Side-chain changes in a minibinder against a clostridial DUF6892 protein

The target is a DUF6892 domain-containing protein from Clostridia, and the sequence used may cover just one domain of it. Its site is a patch of strands, loops and helical residues where acidic side chains lie beside aromatic ones. Nothing here was measured: the structures and the binding outcomes are all computed predictions.

Target sequence: MLFGSWRRKAPEPAPREERYLEFDSFPFKLAVVQELMYERRLLGEPYRGGDAFMERYAGDLETVSEEEAIRRLLPHIAEAEAYFRELKIPAGLAGEIKGLYVGEELDVYYQINPQWGDFECFEDGDAFDIKDITEREIRQFPNLKEVLFFNMYHDPPEELIRKLEGWGYTVKYD

Starting binder, 70 residues: SVLEELKEYIEEVGAKKILKSKKFRVLVKKYLKKNFSPDDAFDRWVNMKKELKEAETNEEAFEVVKKEMS

Predicted structure:
């Protein structure tokens, strides 16, 4: 099977009647993807669309303005977001998550926007910030006990912190 | 090494501005996450951030970084 750079679509549906994790918050899904795909390597080959984009455009990016680089990145960002929104995560993996680590340095953010680590930022405000997590989303994770919020551009909402603590999760934030 | 890279960043940006550097924060947090338990990494980051805010020289800032990454 040839992988065509960063245009590869999500894989075929699971061949059996497998149940998948369901999400109401895309940023929360990305936090789960970070743990399962990039930290634990439990979701097959990690998506490397951001790396592929940079390999293809590295020379060009050295010769164009940052504003032009952003314009070249936008189609990739849209493609990568679609990949993760369509990604099906087997529900059987939910037990592997005992804590969630949410921070500005997540690999998944880089794969969506390979300029994410740059202060001259394309950021559309709070695109990756977790603003809410629903009870139905988080109850899918029977072994989850702790959520850590490392210094993001925006503090986690106080209402979200209260909800999580009210549900019995340990929450640390700075 | 990561410590040498961080020292160079501190020299380039300056102790008073180092926490504003996303590259610095990303590199430090990735190191902490890789080398320590999640709770330990979080505590070390919080302590590092506190002490870096009080550091007045690049040498003081680097000593804080070295301490928390040990």
């Amino acid at each position: 099977m040839l992988f065509g750079s960063w245009r590869r679509k999500a894989p075929e549906p699971a061949p059996r009647e497998e149940r998948y994790l369901e999400f109401d918050s895309f940023p929360f899904k990305l936090a789960v993807v970070q743990e399962l795909m990039y930290e634990r390597r439990l979701l097959g080959e990690p998506y490397r669309g951001g790396d592929a984009f940079m390999e293809r455009y590295a020379g060009d990016l050295e010769t164009v303005s940052e504003e032009e680089a952003i314009r070249r990145l936008l189609p990739h960002i849209a493609e990568a977001e679609a990949y993760f929104r369509e990604l099906k995560i087997p529900a059987g993996l939910a037990g592997e998550i005992k804590g969630l680590y949410v921070g500005e340095e997540l690999d998944v953010y880089y794969q969506i926007n390979p300029q994410w680590g740059d202060f001259e930022c394309f950021e559309d405000g709070d695109a990756f910030d977790i603003k809410d997590i629903t009870e139905r989303e988080i109850r899918q994770f029977p072994n989850l006990k702790e959520v850590l919020f490392f210094n993001m551009y925006h503090d986690p909402p106080e209402e979200l912190i209260r909800k999580l603590e009210g549900w019995g999760y340990t929450v640390k934030y700075d | 090494s990561v410590l040498e890279e961080l020292k160079e960043y501190i020299e380039e940006v300056g102790a008073k501005k180092i926490l504003k550097s996303k590259k610095f924060r990303v590199l430090v947090k990735k190191y902490l996450k890789k080398n320590f338990s999640p709770d330990d990494a979080f505590d070390r980051w919080v302590n590092m951030k506190k002490e870096l805010k009080e550091a007045e020289t690049n040498e003081e800032a680097f000593e804080v970084v070295k301490k928390e990454m040990s």

The starting binder met the site with its second and third helices. From helix 2, Arg25 and Lys29 formed salt bridges with target Glu104, Lys30 with target Asp107, and Lys33 with target Glu39. Helix 3 placed Phe42 against target Phe150, Lys172 and Tyr173, and paired Asp39 with target Lys172 and Lys49 with target Asp174. Each variant was made from the best design so far and compared with it. All changes were in the binder.

1. R25Q moved predicted binding downward. Binder Arg25 had rested against target Glu104 and formed a salt bridge with it, whereas the glutamine variant could not be placed on the target with confidence. Glutamine can still hydrogen bond, but it is shorter and uncharged, so the lost charge pair was a plausible cause. Arg25 stayed.

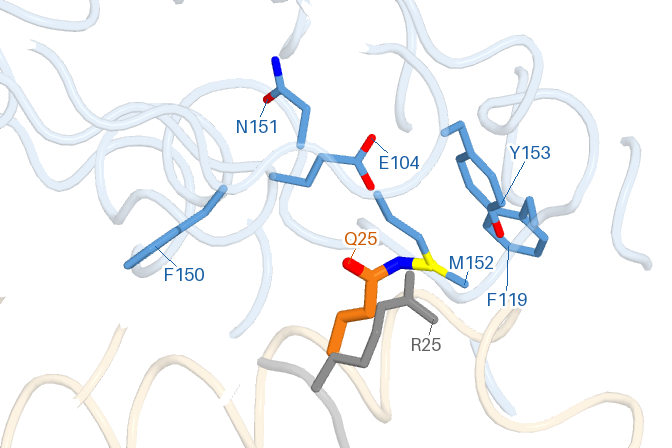
R25Q near target Glu104, Asn151 and Tyr153, with the old side chain in gray, the new one in orange and target residues in blue. Only one of the repeated predictions is pictured each time, with dashes for its possible hydrogen bonds; some don't hold up in repeat predictions, and the text doesn't count them.

2. F42L likely made a looser binder than the starting design. The ring of binder Phe42 had lain against target Phe150, Lys172 and Tyr173, and with leucine no reliable binding arrangement emerged. Leucine is hydrophobic too, which suggested that this spot needed the flat face or reach of a ring. The change was dropped.

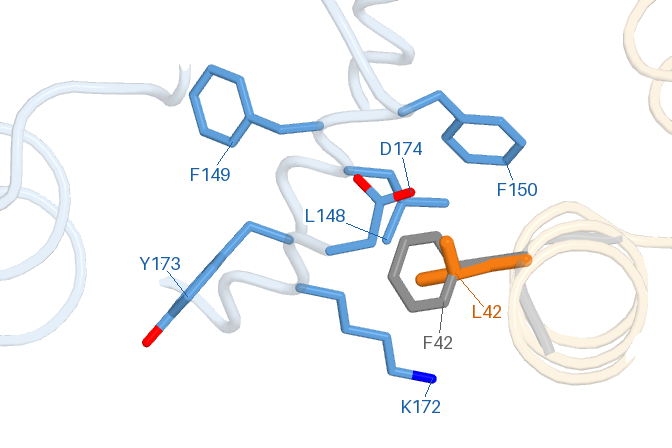
F42L laid onto the earlier design's pose, beside target Phe150, Lys172 and Tyr173.

3. Following K30D, the binder was expected to hold the target less tightly. Binder Lys30 had leaned on target Glu105 while pairing with Asp107. The variant's position was uncertain, but an aspartate here would both remove that salt bridge and bring a negative charge toward two others. Lys30 was kept.

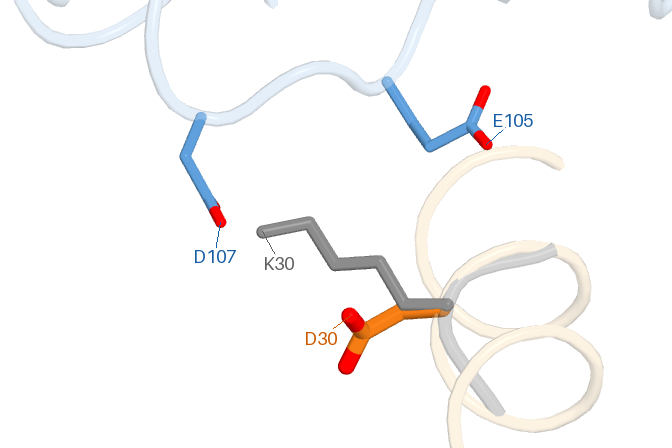
K30D laid onto the earlier design's pose, with target Glu105 and Asp107.

4. R25A, within the binding region, was predicted to disfavor binding. Alanine offered neither the charge nor the long chain that binder Arg25 had presented to target Glu104, and the model gave no dependable complex. Since a polar and a small nonpolar replacement had both fared worse, arginine's charge and reach probably mattered. The starting design remained the best so far.

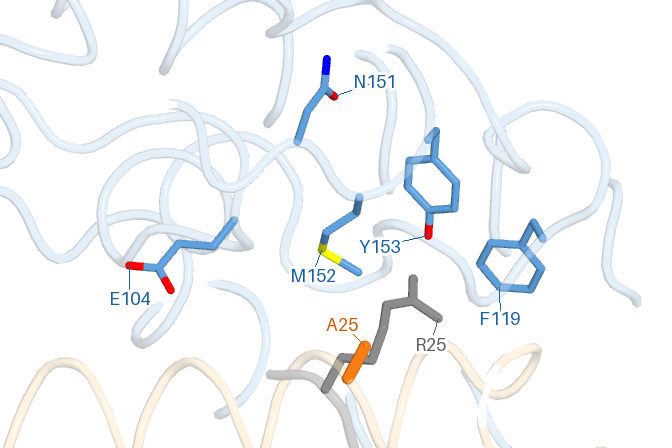
R25A with target Glu104, Asn151, Met152 and Tyr153.

5. The complex with the K29M variant was modelled as tighter than the starting one. Binder Lys29 had made a salt bridge with target Glu104 and a hydrogen bond to the backbone of Asn151, while lying against Glu105 and Phe150. Methionine gave up both polar links and kept the packing, and binder Lys33 gained a hydrogen bond to the backbone of target Tyr101. Beside a phenyl ring, a nonpolar side chain may have been worth more than a charged one that must shed water to fit. K29M was carried forward.

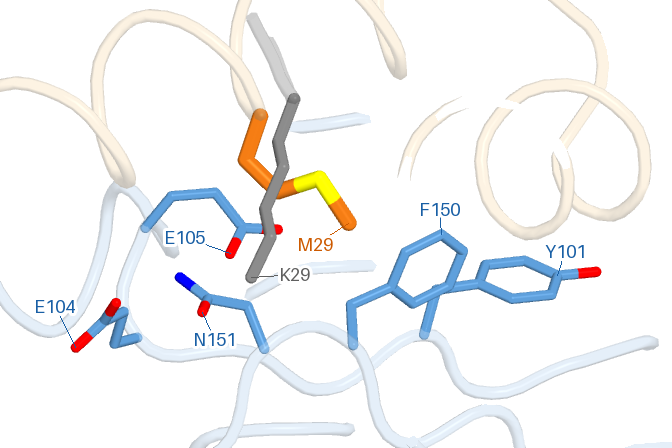
K29M among target Glu104, Glu105, Phe150 and Asn151.

6. M29L/D39S/V46A shifted predicted binding upward. Binder Leu29 touched target Glu105 and Phe150 just as methionine had. Binder Asp39 had paired with target Lys172 but also sat close to the like-charged Glu146; serine kept a hydrogen bond to Lys172 and presumably relieved the repulsion. Ala46 only grazed target Asp174, where valine had made fuller contact, and binder Ala41 and Trp45 now reached target Phe150. The gain could not be assigned to any one change, and all three went into the new best design so far.

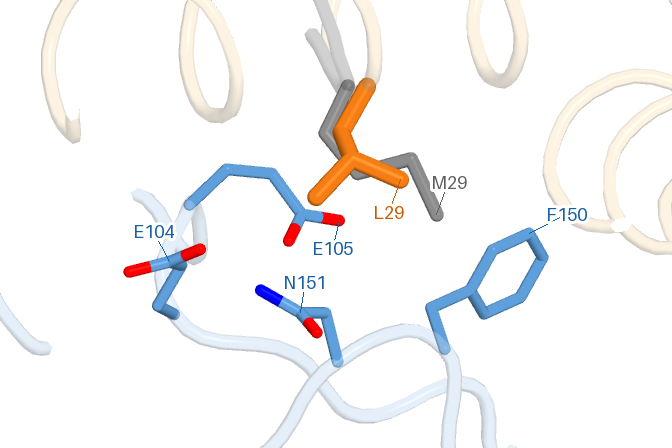
M29L with target Glu104, Glu105, Phe150 and Asn151.

7. A46T likely left the binder neither tighter nor looser. Binder Ala46 had only brushed target Asp174, and threonine made no consistent contact with the target. Its hydroxyl apparently found no partner at this edge of the interface. Ala46 stayed for the time being.

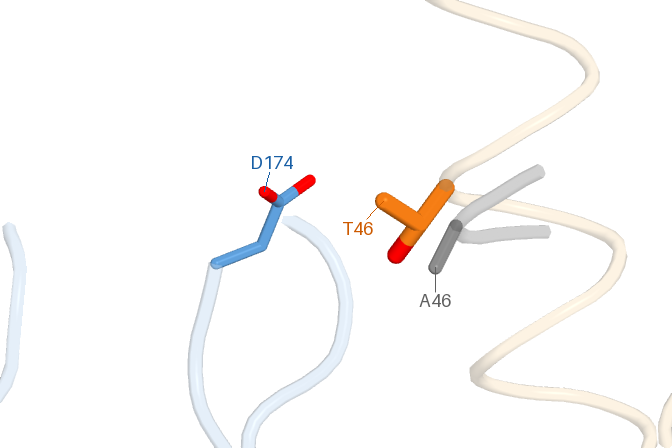
A46T near target Asp174.

8. Following V26T/P38R/K49D, the binder was expected to bind far less tightly. Binder Val26 had rested on target Glu105, Pro38 had lain against target Tyr101, and Lys49 had paired with target Asp174. The variant had no trustworthy placement. Putting an aspartate opposite Asp174 could have caused repulsion, but a more polar residue at 26, or a long flexible one replacing the compact proline, could also have hurt. The three were not tested separately, and none was kept.

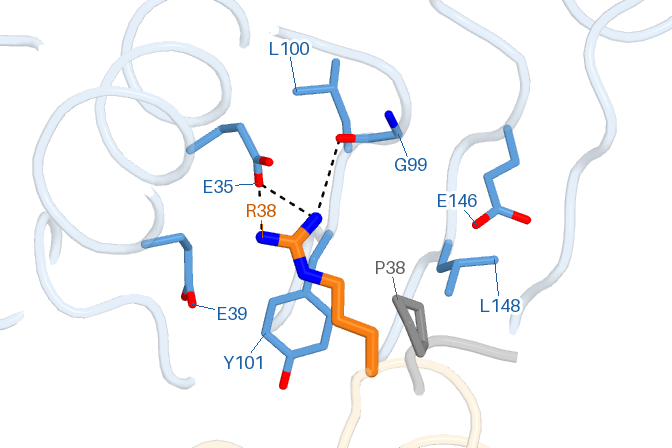
P38R with target Glu35, Glu39, Tyr101, Glu146 and Leu148.

9. A46R had a roughly neutral influence on predicted binding. A salt bridge with target Asp174 might have seemed within reach, but binder Arg46 only skimmed that residue, as alanine had. Together with the threonine result, this suggested that position 46 contributed little directly. The change was not adopted.

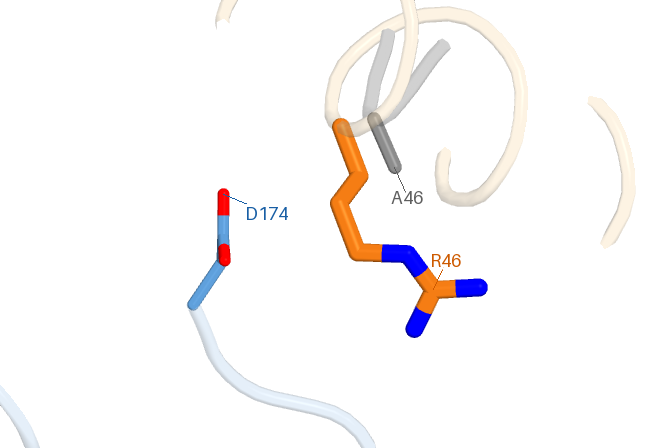
A46R near target Asp174.

10. The complex with the K33D variant was modelled as much weaker than that of the best design so far. By this stage binder Lys33 was forming its salt bridge with target Glu105, and with aspartate the binder's position became uncertain. As at position 30, an acid in place of a lysine probably turned attraction into repulsion along the target's acidic loop. Lys33 was retained.

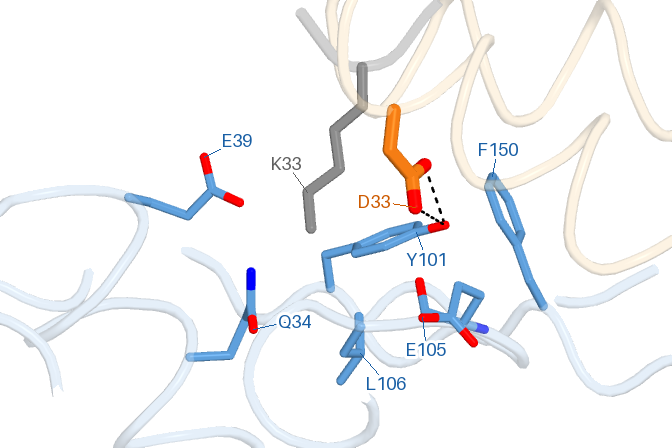
K33D with target Glu39, Tyr101, Glu105 and Phe150.

11. F42H/A46V sent predicted binding sharply upward. Binder Phe42 had been touching target Leu148, Phe150, Lys172, Tyr173 and Asp174. Histidine kept all of these but Asp174 and added a hydrogen bond to the backbone of target Phe149, something a phenyl side chain cannot supply. Val46, the original residue, made only marginal contact with Asp174. Elsewhere, binder Leu19 and Arg25 came against target Met152, and binder Lys49 gained a hydrogen bond to the backbone of target Asn151, while binder Trp45 lost its packing against that residue. A ring that could both pack and hydrogen bond was an attractive explanation, though histidine was never tested alone. Both changes were carried forward.

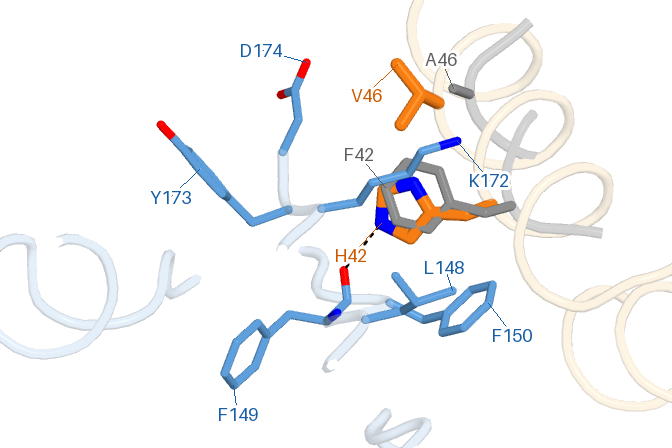
F42H/A46V with target Leu148, Phe149, Phe150, Lys172, Tyr173 and Asp174.

12. K30H likely made the binder looser than the best design so far. Binder Lys30 had contacted target Glu105 and formed a salt bridge with Asp107, while histidine held no lasting contact with the target. Histidine is shorter and mostly uncharged at neutral pH. With K30D, this suggested that avoiding repulsion was not enough and that a long, positive side chain was useful here. Lys30 stayed.

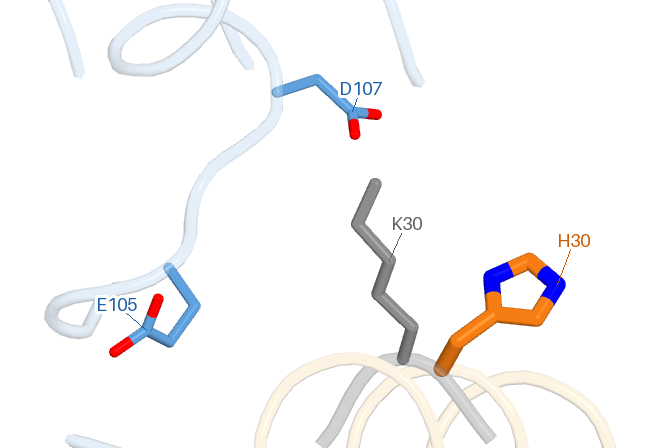
K30H beside target Glu105 and Asp107.

13. Following L29N, the binder was expected to bind the target much less tightly. Binder Leu29 had sat against target Glu105 and Phe150, and the asparagine variant yielded no convincing complex. The two side chains are similar in size, so polarity was the likely problem. That fitted the earlier gain from replacing lysine with methionine, as nonpolar carbon seemed to suit the spot next to Phe150. Leu29 was kept.

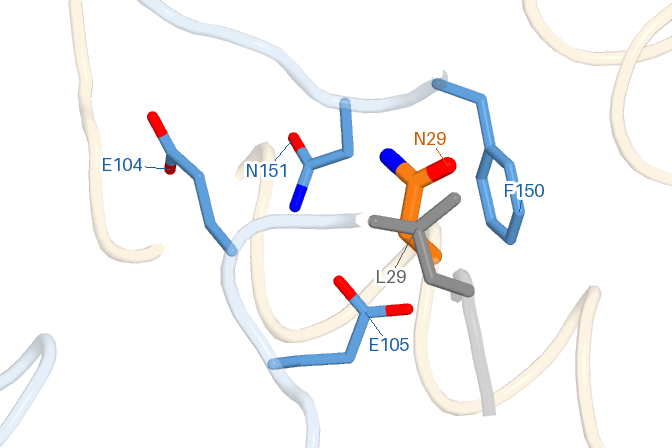
L29N among target Glu104, Glu105, Phe150 and Asn151.

14. L19F/V26N/H42W was predicted to disfavor binding strongly. Binder Phe19 still touched target Met152, and Asn26 still touched target Glu105. Trp42 kept histidine's packing partners but lacked the hydrogen bond to the backbone of target Phe149. Binder Leu29, Lys30 and Lys33 all lost their packing against target Glu105, while binder Lys22 gained it, suggesting that helix 2 had shifted. The bulkier ring or the polar residue at 26 might have been responsible, but the three effects could not be separated. All were discarded.

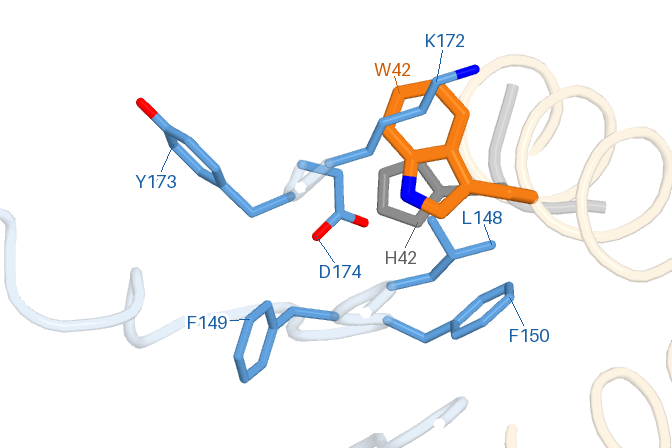
H42W with target Leu148, Phe149, Phe150, Lys172 and Tyr173.

15. The complex with the R25H/S39G variant was modelled as far weaker than that of the best design so far. Binder Arg25 had lain against target Glu104, Met152 and Tyr153, with a salt bridge to Glu104 and a hydrogen bond to Tyr153. Histidine made only hydrogen bonds, to target Glu104 and Asn151. Binder Gly39 lost serine's hydrogen bond to target Lys172 and merely brushed it and Leu148; glycine also tends to destabilize helices. The loss agreed with the earlier arginine replacements, although either change could have contributed. Neither was kept.

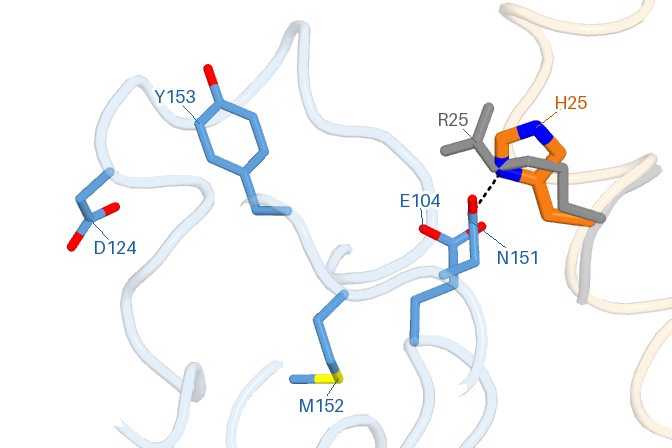
R25H with target Glu104, Asn151, Met152 and Tyr153.

The best design overall was variant 11, which differed from the start by K29L/D39S/F42H, position 46 having returned to valine. It had a confidently modelled interface and was predicted to bind far better than the starting binder.

Final binder: SVLEELKEYIEEVGAKKILKSKKFRVLVLKYLKKNFSPSDAHDRWVNMKKELKEAETNEEAFEVVKKEMS

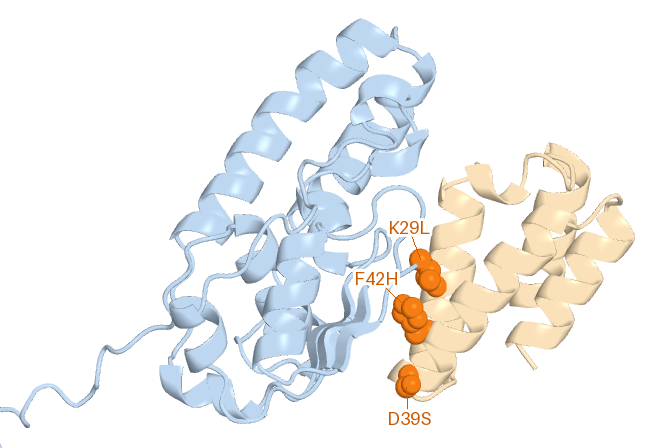
The whole final complex, with the target in pale blue, the binder in pale orange and the side chains that differ from the start as orange spheres.

For this target, the predictions favored long, positive side chains along the acidic stretch: binder Arg25 for target Glu104, Lys30 for Asp107 and Lys33 for Glu105. Around target Phe150 they favored a nonpolar residue at binder position 29, leucine or methionine, and a modestly sized ring at 42. The best design had histidine there, reaching the backbone of target Phe149, and a neutral serine at 39 bonding to target Lys172, though both arrived alongside other changes. Position 46 tolerated varied side chains with little predicted effect.

The predictions argued against acids at binder positions 30 and 33, shorter neutral residues at 25 and 30, asparagine at 29 and leucine at 42. Polar residues at 26, phenylalanine at 19, arginine at 38, glycine at 39, tryptophan at 42 and aspartate at 49 appeared only in combinations predicted to bind much worse, so each calls for caution without being individually ruled out.